# Shaping a minibinder against a Planctomycetota protein

A phenylalanine stands on a strand of the target, its aromatic ring offering a nonpolar surface to a binder. Around it lie other strands and proline-containing loops, and a leucine-rich helix extends the site. The target is a carboxypeptidase regulatory-like domain-containing protein from Planctomycetota, and the binder is an 82-residue, two-helix miniprotein. Every structure and binding effect described here is a computational prediction, not a measurement.

Target sequence: MRLPTAQRLALLAGVCLSGVACSEQGPPRKETYPVTGQVYVDGAPANYLAVTCHDTKGMDAAMPTVSSAFTGEDGGFSISTYESGDGVPAGDYVLTFMWGQKEAFSGRYGGPDKLNNRYTDPKDAPVRFTVEAGKPTDLGRIELTKK

Starting binder: DMIIRILQRILRRMIKAFSMMVDIPDFQIKVTKKELRKQEKKPSSTKKTLASIRRYLRYLRRERRRTHRRMMIAKAMLAILL

The two are predicted to dock like this:
């Protein structure tokens, strides 16, 4: 039996209000600058592929960050560090790529990697770039292969 | 009811979006945990360095919980409207 529309809307309003929570103070933040691109595998856009930035100098011990993204259906991505799409701190980076999947029941993203770990080692990374303060970075189309 | 159908459509889109958004901090946690283990093995790592990485890991876990909670709330709201 369905509840009346007014009761359903009232319960909905109550649930909405219970979802408003105070923000907790996070760690100190670095300034970030947009970084975007597209990933193609064997000439087709790669959907839901994990992209990770690795600082060539190693993780900053004073202000650690991890910058990463997942590609969309068109292969496009916008890198996130603290907030969705906020970009990457200034510095020199390489990208690694891992093309997993969401598991049916757990919903967790994991392996096996469709790229057979070809692009997961930062020491052998195919893409190197520099993020300059105050400038967005467009990495363009990144071409990978399953071989 | 038209209002109910509109709200259901919005909620389904929100649930899908939040489900995808949980993966970002979850992945960042995995990378950060790997780095923490690496630093713990280094004799040159300071207590300050380890504490900083652990603070960042706590932040990432809070962000994952926040996004997951938003997803669960949206699912509860949809269930009320079904």
């Amino acid at each position: 039996m369905r509840l009346p529309t007014a009761q359903r809307l009232a319960l909905l309003a109550g649930v909405c209000l219970s979802g408003v929570a105070c923000s907790e103070q996070g760690p100190p933040r670095k300034e970030t600058y947009p970084v975007t691109g597209q990933v193609y595998v064997d000439g087709a856009p790669a959907n839901y592929l994990a992209v990770t930035c690795h600082d060539t100098k190693g993780m900053d011990a004073a202000m650690p960050t991890v910058s990463s993204a997942f590609t969309g259906e068109d292969g496009g991505f916008s890198i996130s560090t603290y907030e969705s799409g906020d970009g990457v701190p200034a510095g020199d980076y390489v990208l690694t790529f891992m093309w997993g999947q969401k598991e049916a029941f757990s919903g967790r993203y994991g392996g096996p990697d469709k790229l057979n770990n070809r692009y997961t080692d930062p020491k052998d990374a195919p893409v190197r770039f520099t993020v300059e303060a105050g400038k967005p970075t467009d990495l363009g189309r990144i071409e990978l292969t399953k071989k | 009811d038209m209002i109910i159908r509109i709200l259901q459509r919005i909620l389904r889109r929100m649930i899908k979006a939040f489900s995808m958004m949980v993966d970002i901090p979850d992945f960042q946690i995995k990378v950060t945990k790997k780095e923490l283990r690496k630093q713990e093995k280094k004799p040159s790592s300071t207590k300050k360095t380890l504490a900083s990485i652990r603070r960042y890991l706590r932040y990432l876990r809070r962000e994952r919980r926040r996004t997951h909670r938003r997803m669960m709330i949206a699912k509860a709201m949809l269930a009320i409207l079904l």

Each step makes one or more substitutions in the current lead, the best design so far.

## The second helix and the binder's tail

Step 1 combines S52W and R62N in the binder's second helix, and the variant is predicted to bind more loosely than the current lead. S52 hydrogen-bonds to the backbone of target A61 and A62 and rests against P64, whereas tryptophan only leans on A62. Binder R62 forms a salt bridge with target E24 and a hydrogen bond to the Q25 backbone, while asparagine merely grazes E24. Either loss could matter, so the starting design remains the lead.

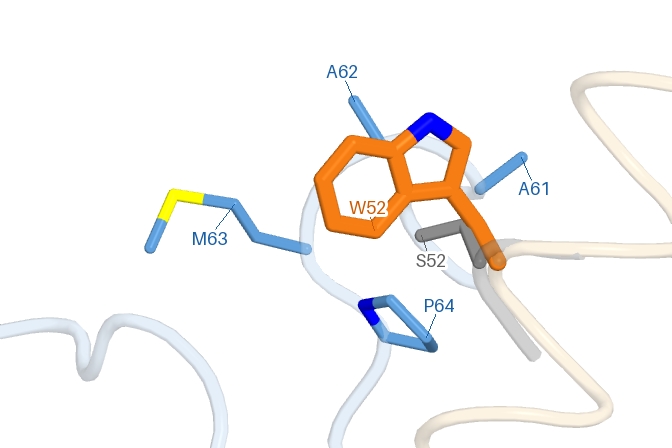
S52W beside target A61, A62, M63 and P64, with the old side chain gray, the new one orange and target residues blue. The close-ups each come from a single predicted structure, whose polar contacts are dashed; a bond that most other predictions lack is treated as absent in the text.

Step 2 tests R62V alone, and this variant is predicted to bind as strongly as the lead. Valine makes no lasting contact with the target, so the E24 salt bridge appears dispensable, perhaps because water competes for both charges. Suspicion for step 1 shifts toward S52W, though it is never tested alone.

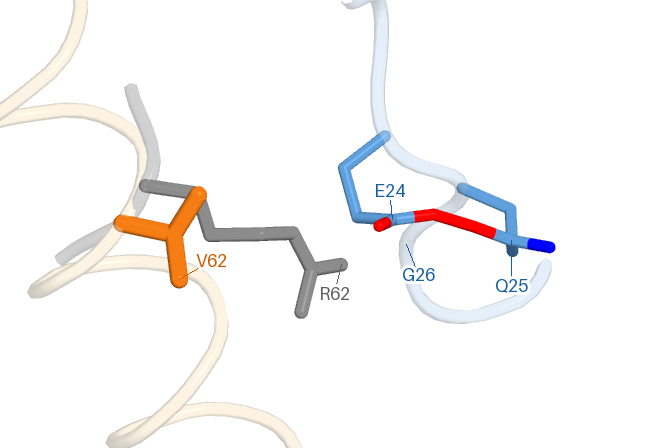
R62V near target E24, Q25 and G26.

If I80V is made, as in step 3, predicted binding is essentially untouched. Near the end of the second helix, I80 nestles against R8, L11 and V15 of the target's helix. The shorter valine gives up V15 at no apparent cost.

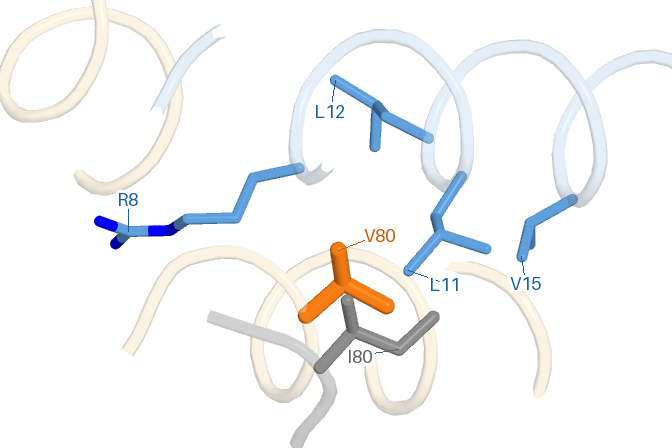
I80V with target R8, L11, L12 and V15.

Step 4, R62Q, is modelled as on par with the lead. Glutamine lies against target E24 and replaces the salt bridge with a neutral hydrogen bond, which serves no better than valine's lack of contact.

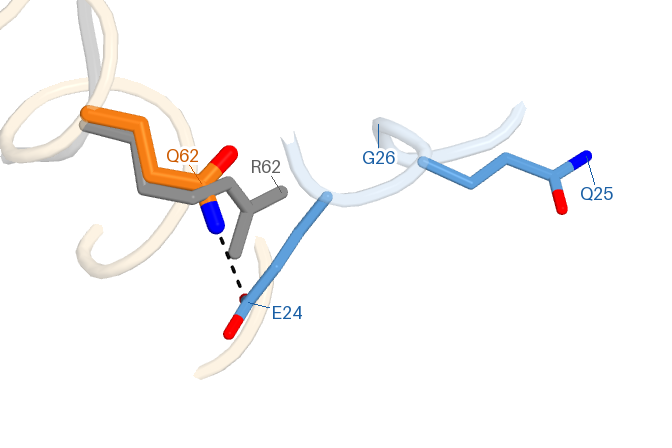
R62Q near target E24, Q25 and G26.

With L82E at the binder's tail, step 5 is expected to bind as well as the lead. The leucine's backbone hydrogen bond to target R2 disappears, and glutamate only brushes R2 and R8 despite their complementary charge. A mobile chain end may be a poor place to hold a salt bridge.

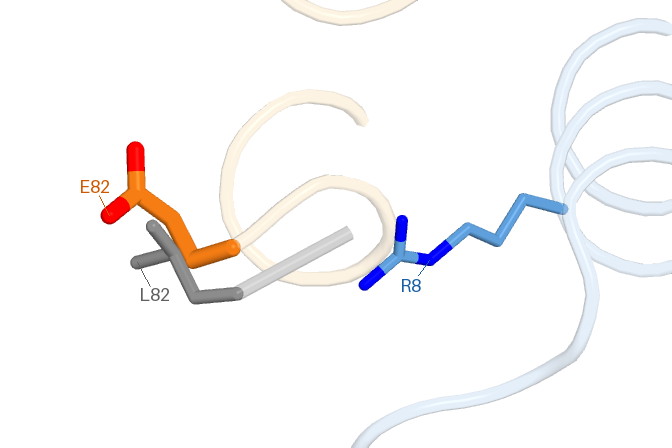
L82E beside target R8.

## The rim of the interface

Making M20K and I80L together in step 6 would probably leave computed binding unchanged. In the first helix, M20 lies against target Y48, a contact that lysine does not keep. Leucine at binder position 80 retains target L11, loses V15, and meets R8 through a backbone hydrogen bond. Opposing effects could cancel here, and neither substitution is kept.

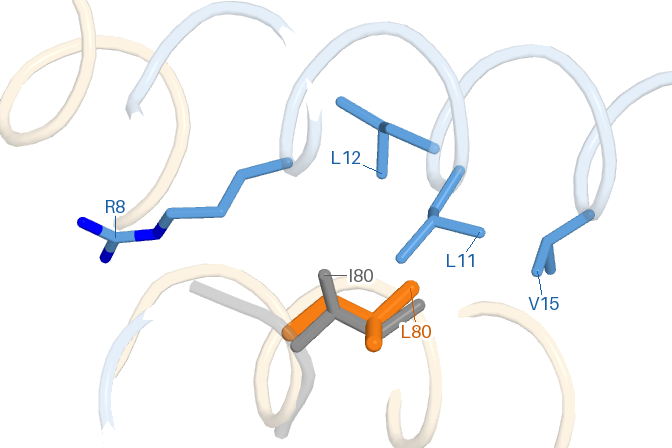
I80L with target R8, L11, L12 and V15.

Step 7, R55K, is likely level with the lead in predicted affinity. From the second helix, R55 reaches the ring of target P27. Lysine preserves the charge but not the contact, which seems to contribute little.

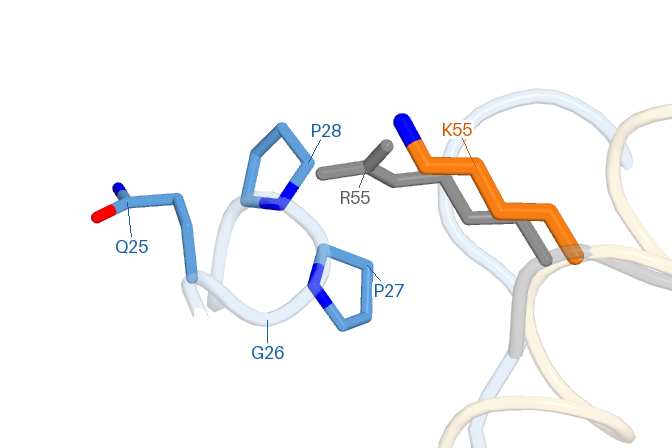
R55K near target Q25, G26, P27 and P28.

The R62K variant of step 8 is computed to bind about as strongly as the lead. Although positive, lysine hardly reaches target E24. Valine, glutamine and lysine all substitute for this arginine, suggesting that neither charge nor shape is critical.

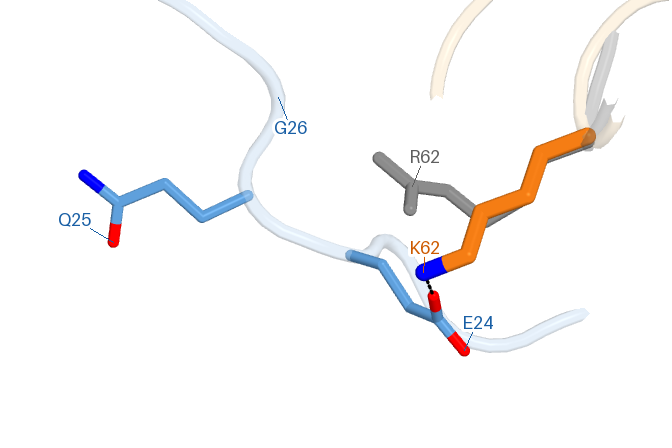
R62K near target E24, Q25 and G26.

Introducing Q8R into the first helix in step 9 should, by prediction, make little difference. The binder's glutamine skims the target's R8, and the new arginine sits close to target R2 and R8. Like charges repel, but long, flexible side chains may have room to adjust here.

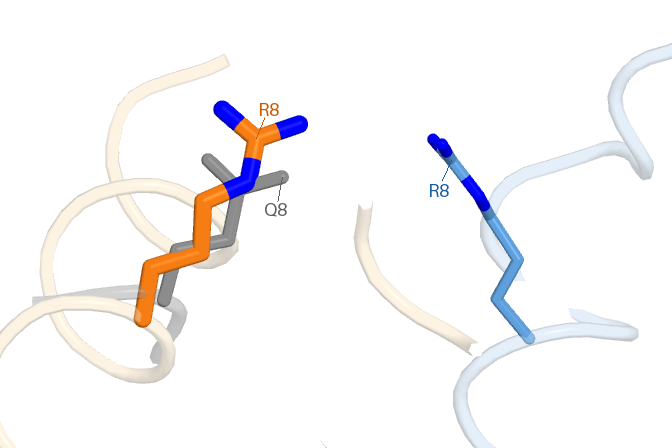
Binder substitution Q8R beside the target's own R8.

## The loop around target P64 and the binder's tail

Step 10 pairs D26R with I53Y, and the variant is predicted to bind more tightly than the lead. In the second helix, I53 touches only target P64, while tyrosine spreads across M59, A61 and P64. A broad ring plausibly suits this nonpolar loop. In the first helix, D26 has no stable partner, and arginine brings positive charge near target K102, which is no obvious benefit.

Elsewhere, binder K16 gains a salt bridge to target E73, and binder M20 and M21 settle against target F70 and S84, respectively. The tyrosine offers the simpler explanation, but neither substitution is isolated. Both enter the new lead.

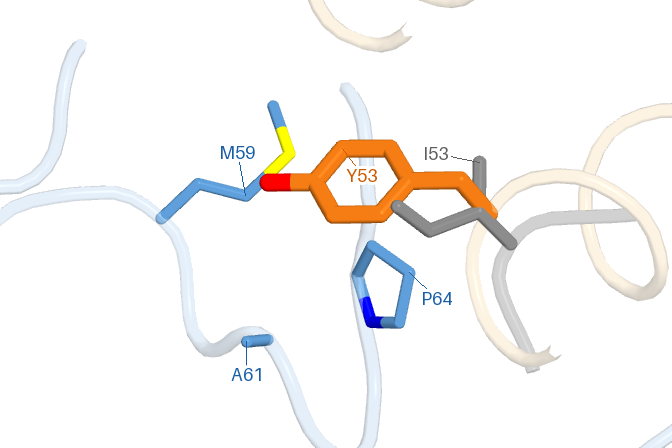
I53Y with target M59, A61 and P64.

Step 11, L82Q, is expected to bind as strongly as this new lead. The terminal leucine now only skirts target R2 and R8, and glutamine does the same, so polarity here seems to matter little.

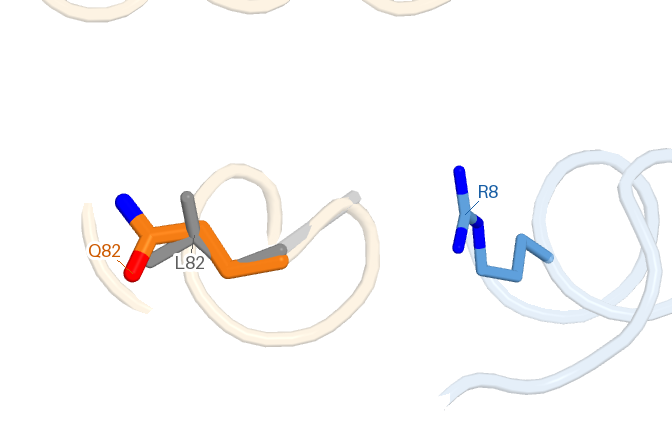
L82Q beside target R8.

## The first helix, around target F70 and Y82

If F27V is made, as in step 12, predicted binding improves. Binder F27 covers target A50, S68 and F70, whereas valine keeps only F70. Binder Q28 trades a hydrogen bond to the target's S80 backbone for one to T81, while binder D23 and Y56 lose packing against target K102 and V66, respectively.

These contacts do not readily explain the gain. One possibility is that a smaller side chain lets the helix sit more comfortably against the strands. F27V is carried forward.

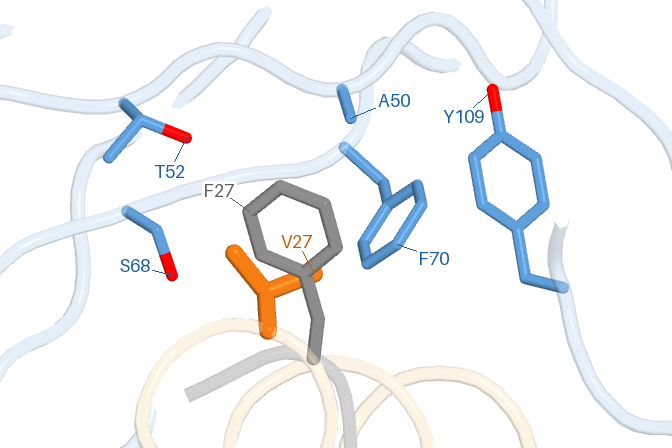
F27V with target A50, T52, S68, F70 and Y109.

Step 13, P25F, is modelled as tighter than the current lead. Binder P25 has no persistent target contact, and phenylalanine only just reaches target Y82. Meanwhile, binder M21 gains packing against target S80 and E83, and binder I4 moves from target T5 to R8.

Proline lacks the amide hydrogen needed for a helical hydrogen bond, so replacing it may regularize the first helix and help seat its neighbors. That seems likelier than a direct contribution from the ring. P25F joins the lead.

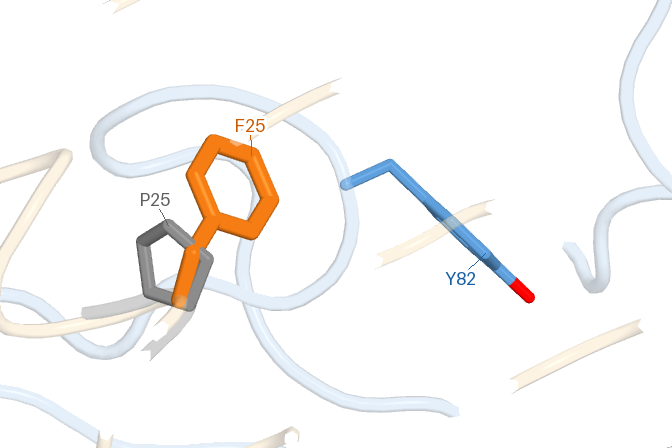
P25F near target Y82.

## The second helix, along the target's helix and loops

The I80A variant of step 14 is predicted to bind as well as the lead. Isoleucine lies against target R8 and L11, which alanine scarcely reaches. Together with the valine and leucine results, this suggests that side-chain size matters little here.

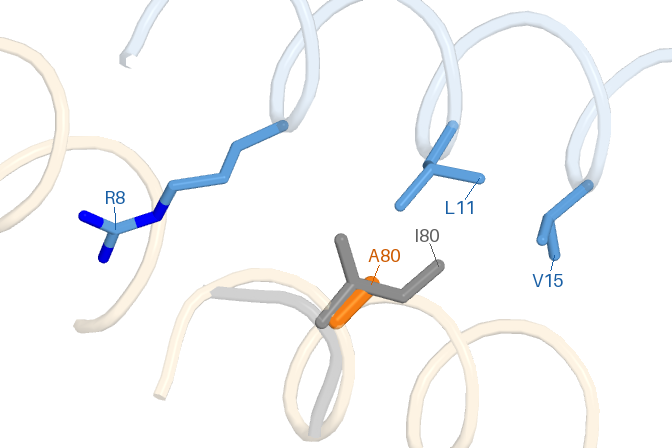
I80A with target R8, L11 and V15.

Making R55T in step 15 would probably not alter modelled binding. In this lead, R55 hydrogen-bonds to the backbone of target G26 as well as touching P27. The short threonine keeps neither interaction, reinforcing the impression from lysine that this position is optional.

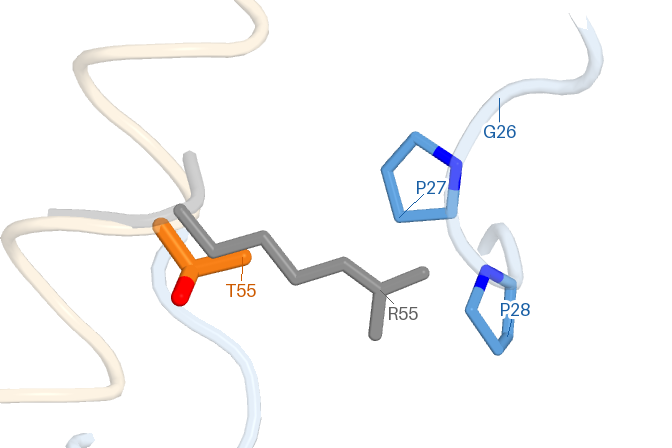
R55T near target G26, P27 and P28.

Step 16 combines T49A and L81A, both in the second helix, and is computed to be on par with the lead. Binder position 49 only grazes target A61, before and after. Alanine at binder position 81 loses the leucine's packing on target L12 but preserves the hydrogen bond to R8, which uses the binder's backbone and needs no particular side chain. Neither substitution is kept.

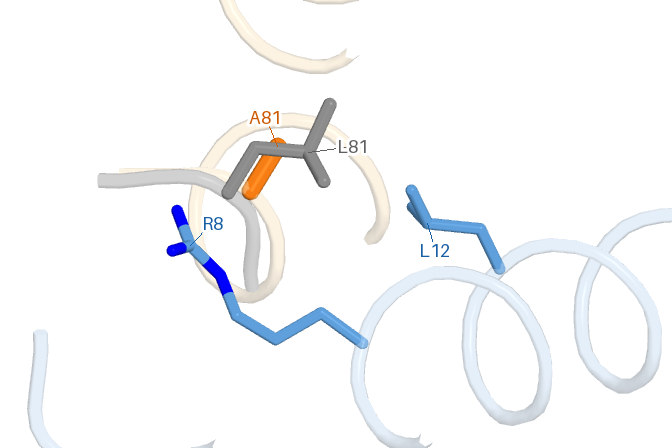
L81A with target R8 and L12.

## The interface as a whole

The best design is the lead from step 13, carrying P25F, D26R, F27V and I53Y. It is predicted to bind far better than the starting design, with a confidently modelled interface.

Final binder: DMIIRILQRILRRMIKAFSMMVDIFRVQIKVTKKELRKQEKKPSSTKKTLASYRRYLRYLRRERRRTHRRMMIAKAMLAILL

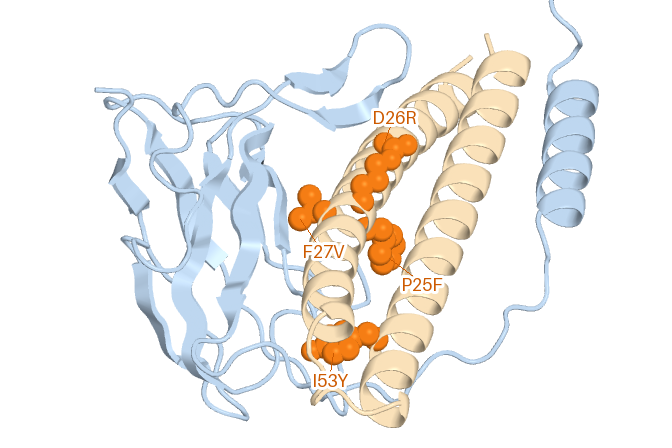
The whole final complex, with the target pale blue, the binder pale orange and side chains that differ from the start as orange spheres.

The predictions favor nonpolar coverage of target F70, supplied by binder M20, I24 and a compact valine at position 27, which outperforms phenylalanine. Alongside, binder D23 pairs with target K102 and hydrogen-bonds to Y48. At binder position 25, they prefer phenylalanine to proline, possibly for the helix's sake.

On the target loop from M59 to V66, the best model combines aromatic packing from binder Y53 and Y56 with hydrogen bonds from S52, Q28 and Y56 to the target backbone. The tyrosine at 53 is supported only together with D26R. Binder M77 provides hydrophobic cover for the target's helix. Many of these residues are never varied, so their importance is inferred from the structure.

The predictions argue for keeping binder position 52 small and polar and avoiding tryptophan there, though that evidence comes from a double substitution. They show no reward for the charges tried near the target's arginines, or for any replacement tested at binder positions 55, 62 and 80 to 82.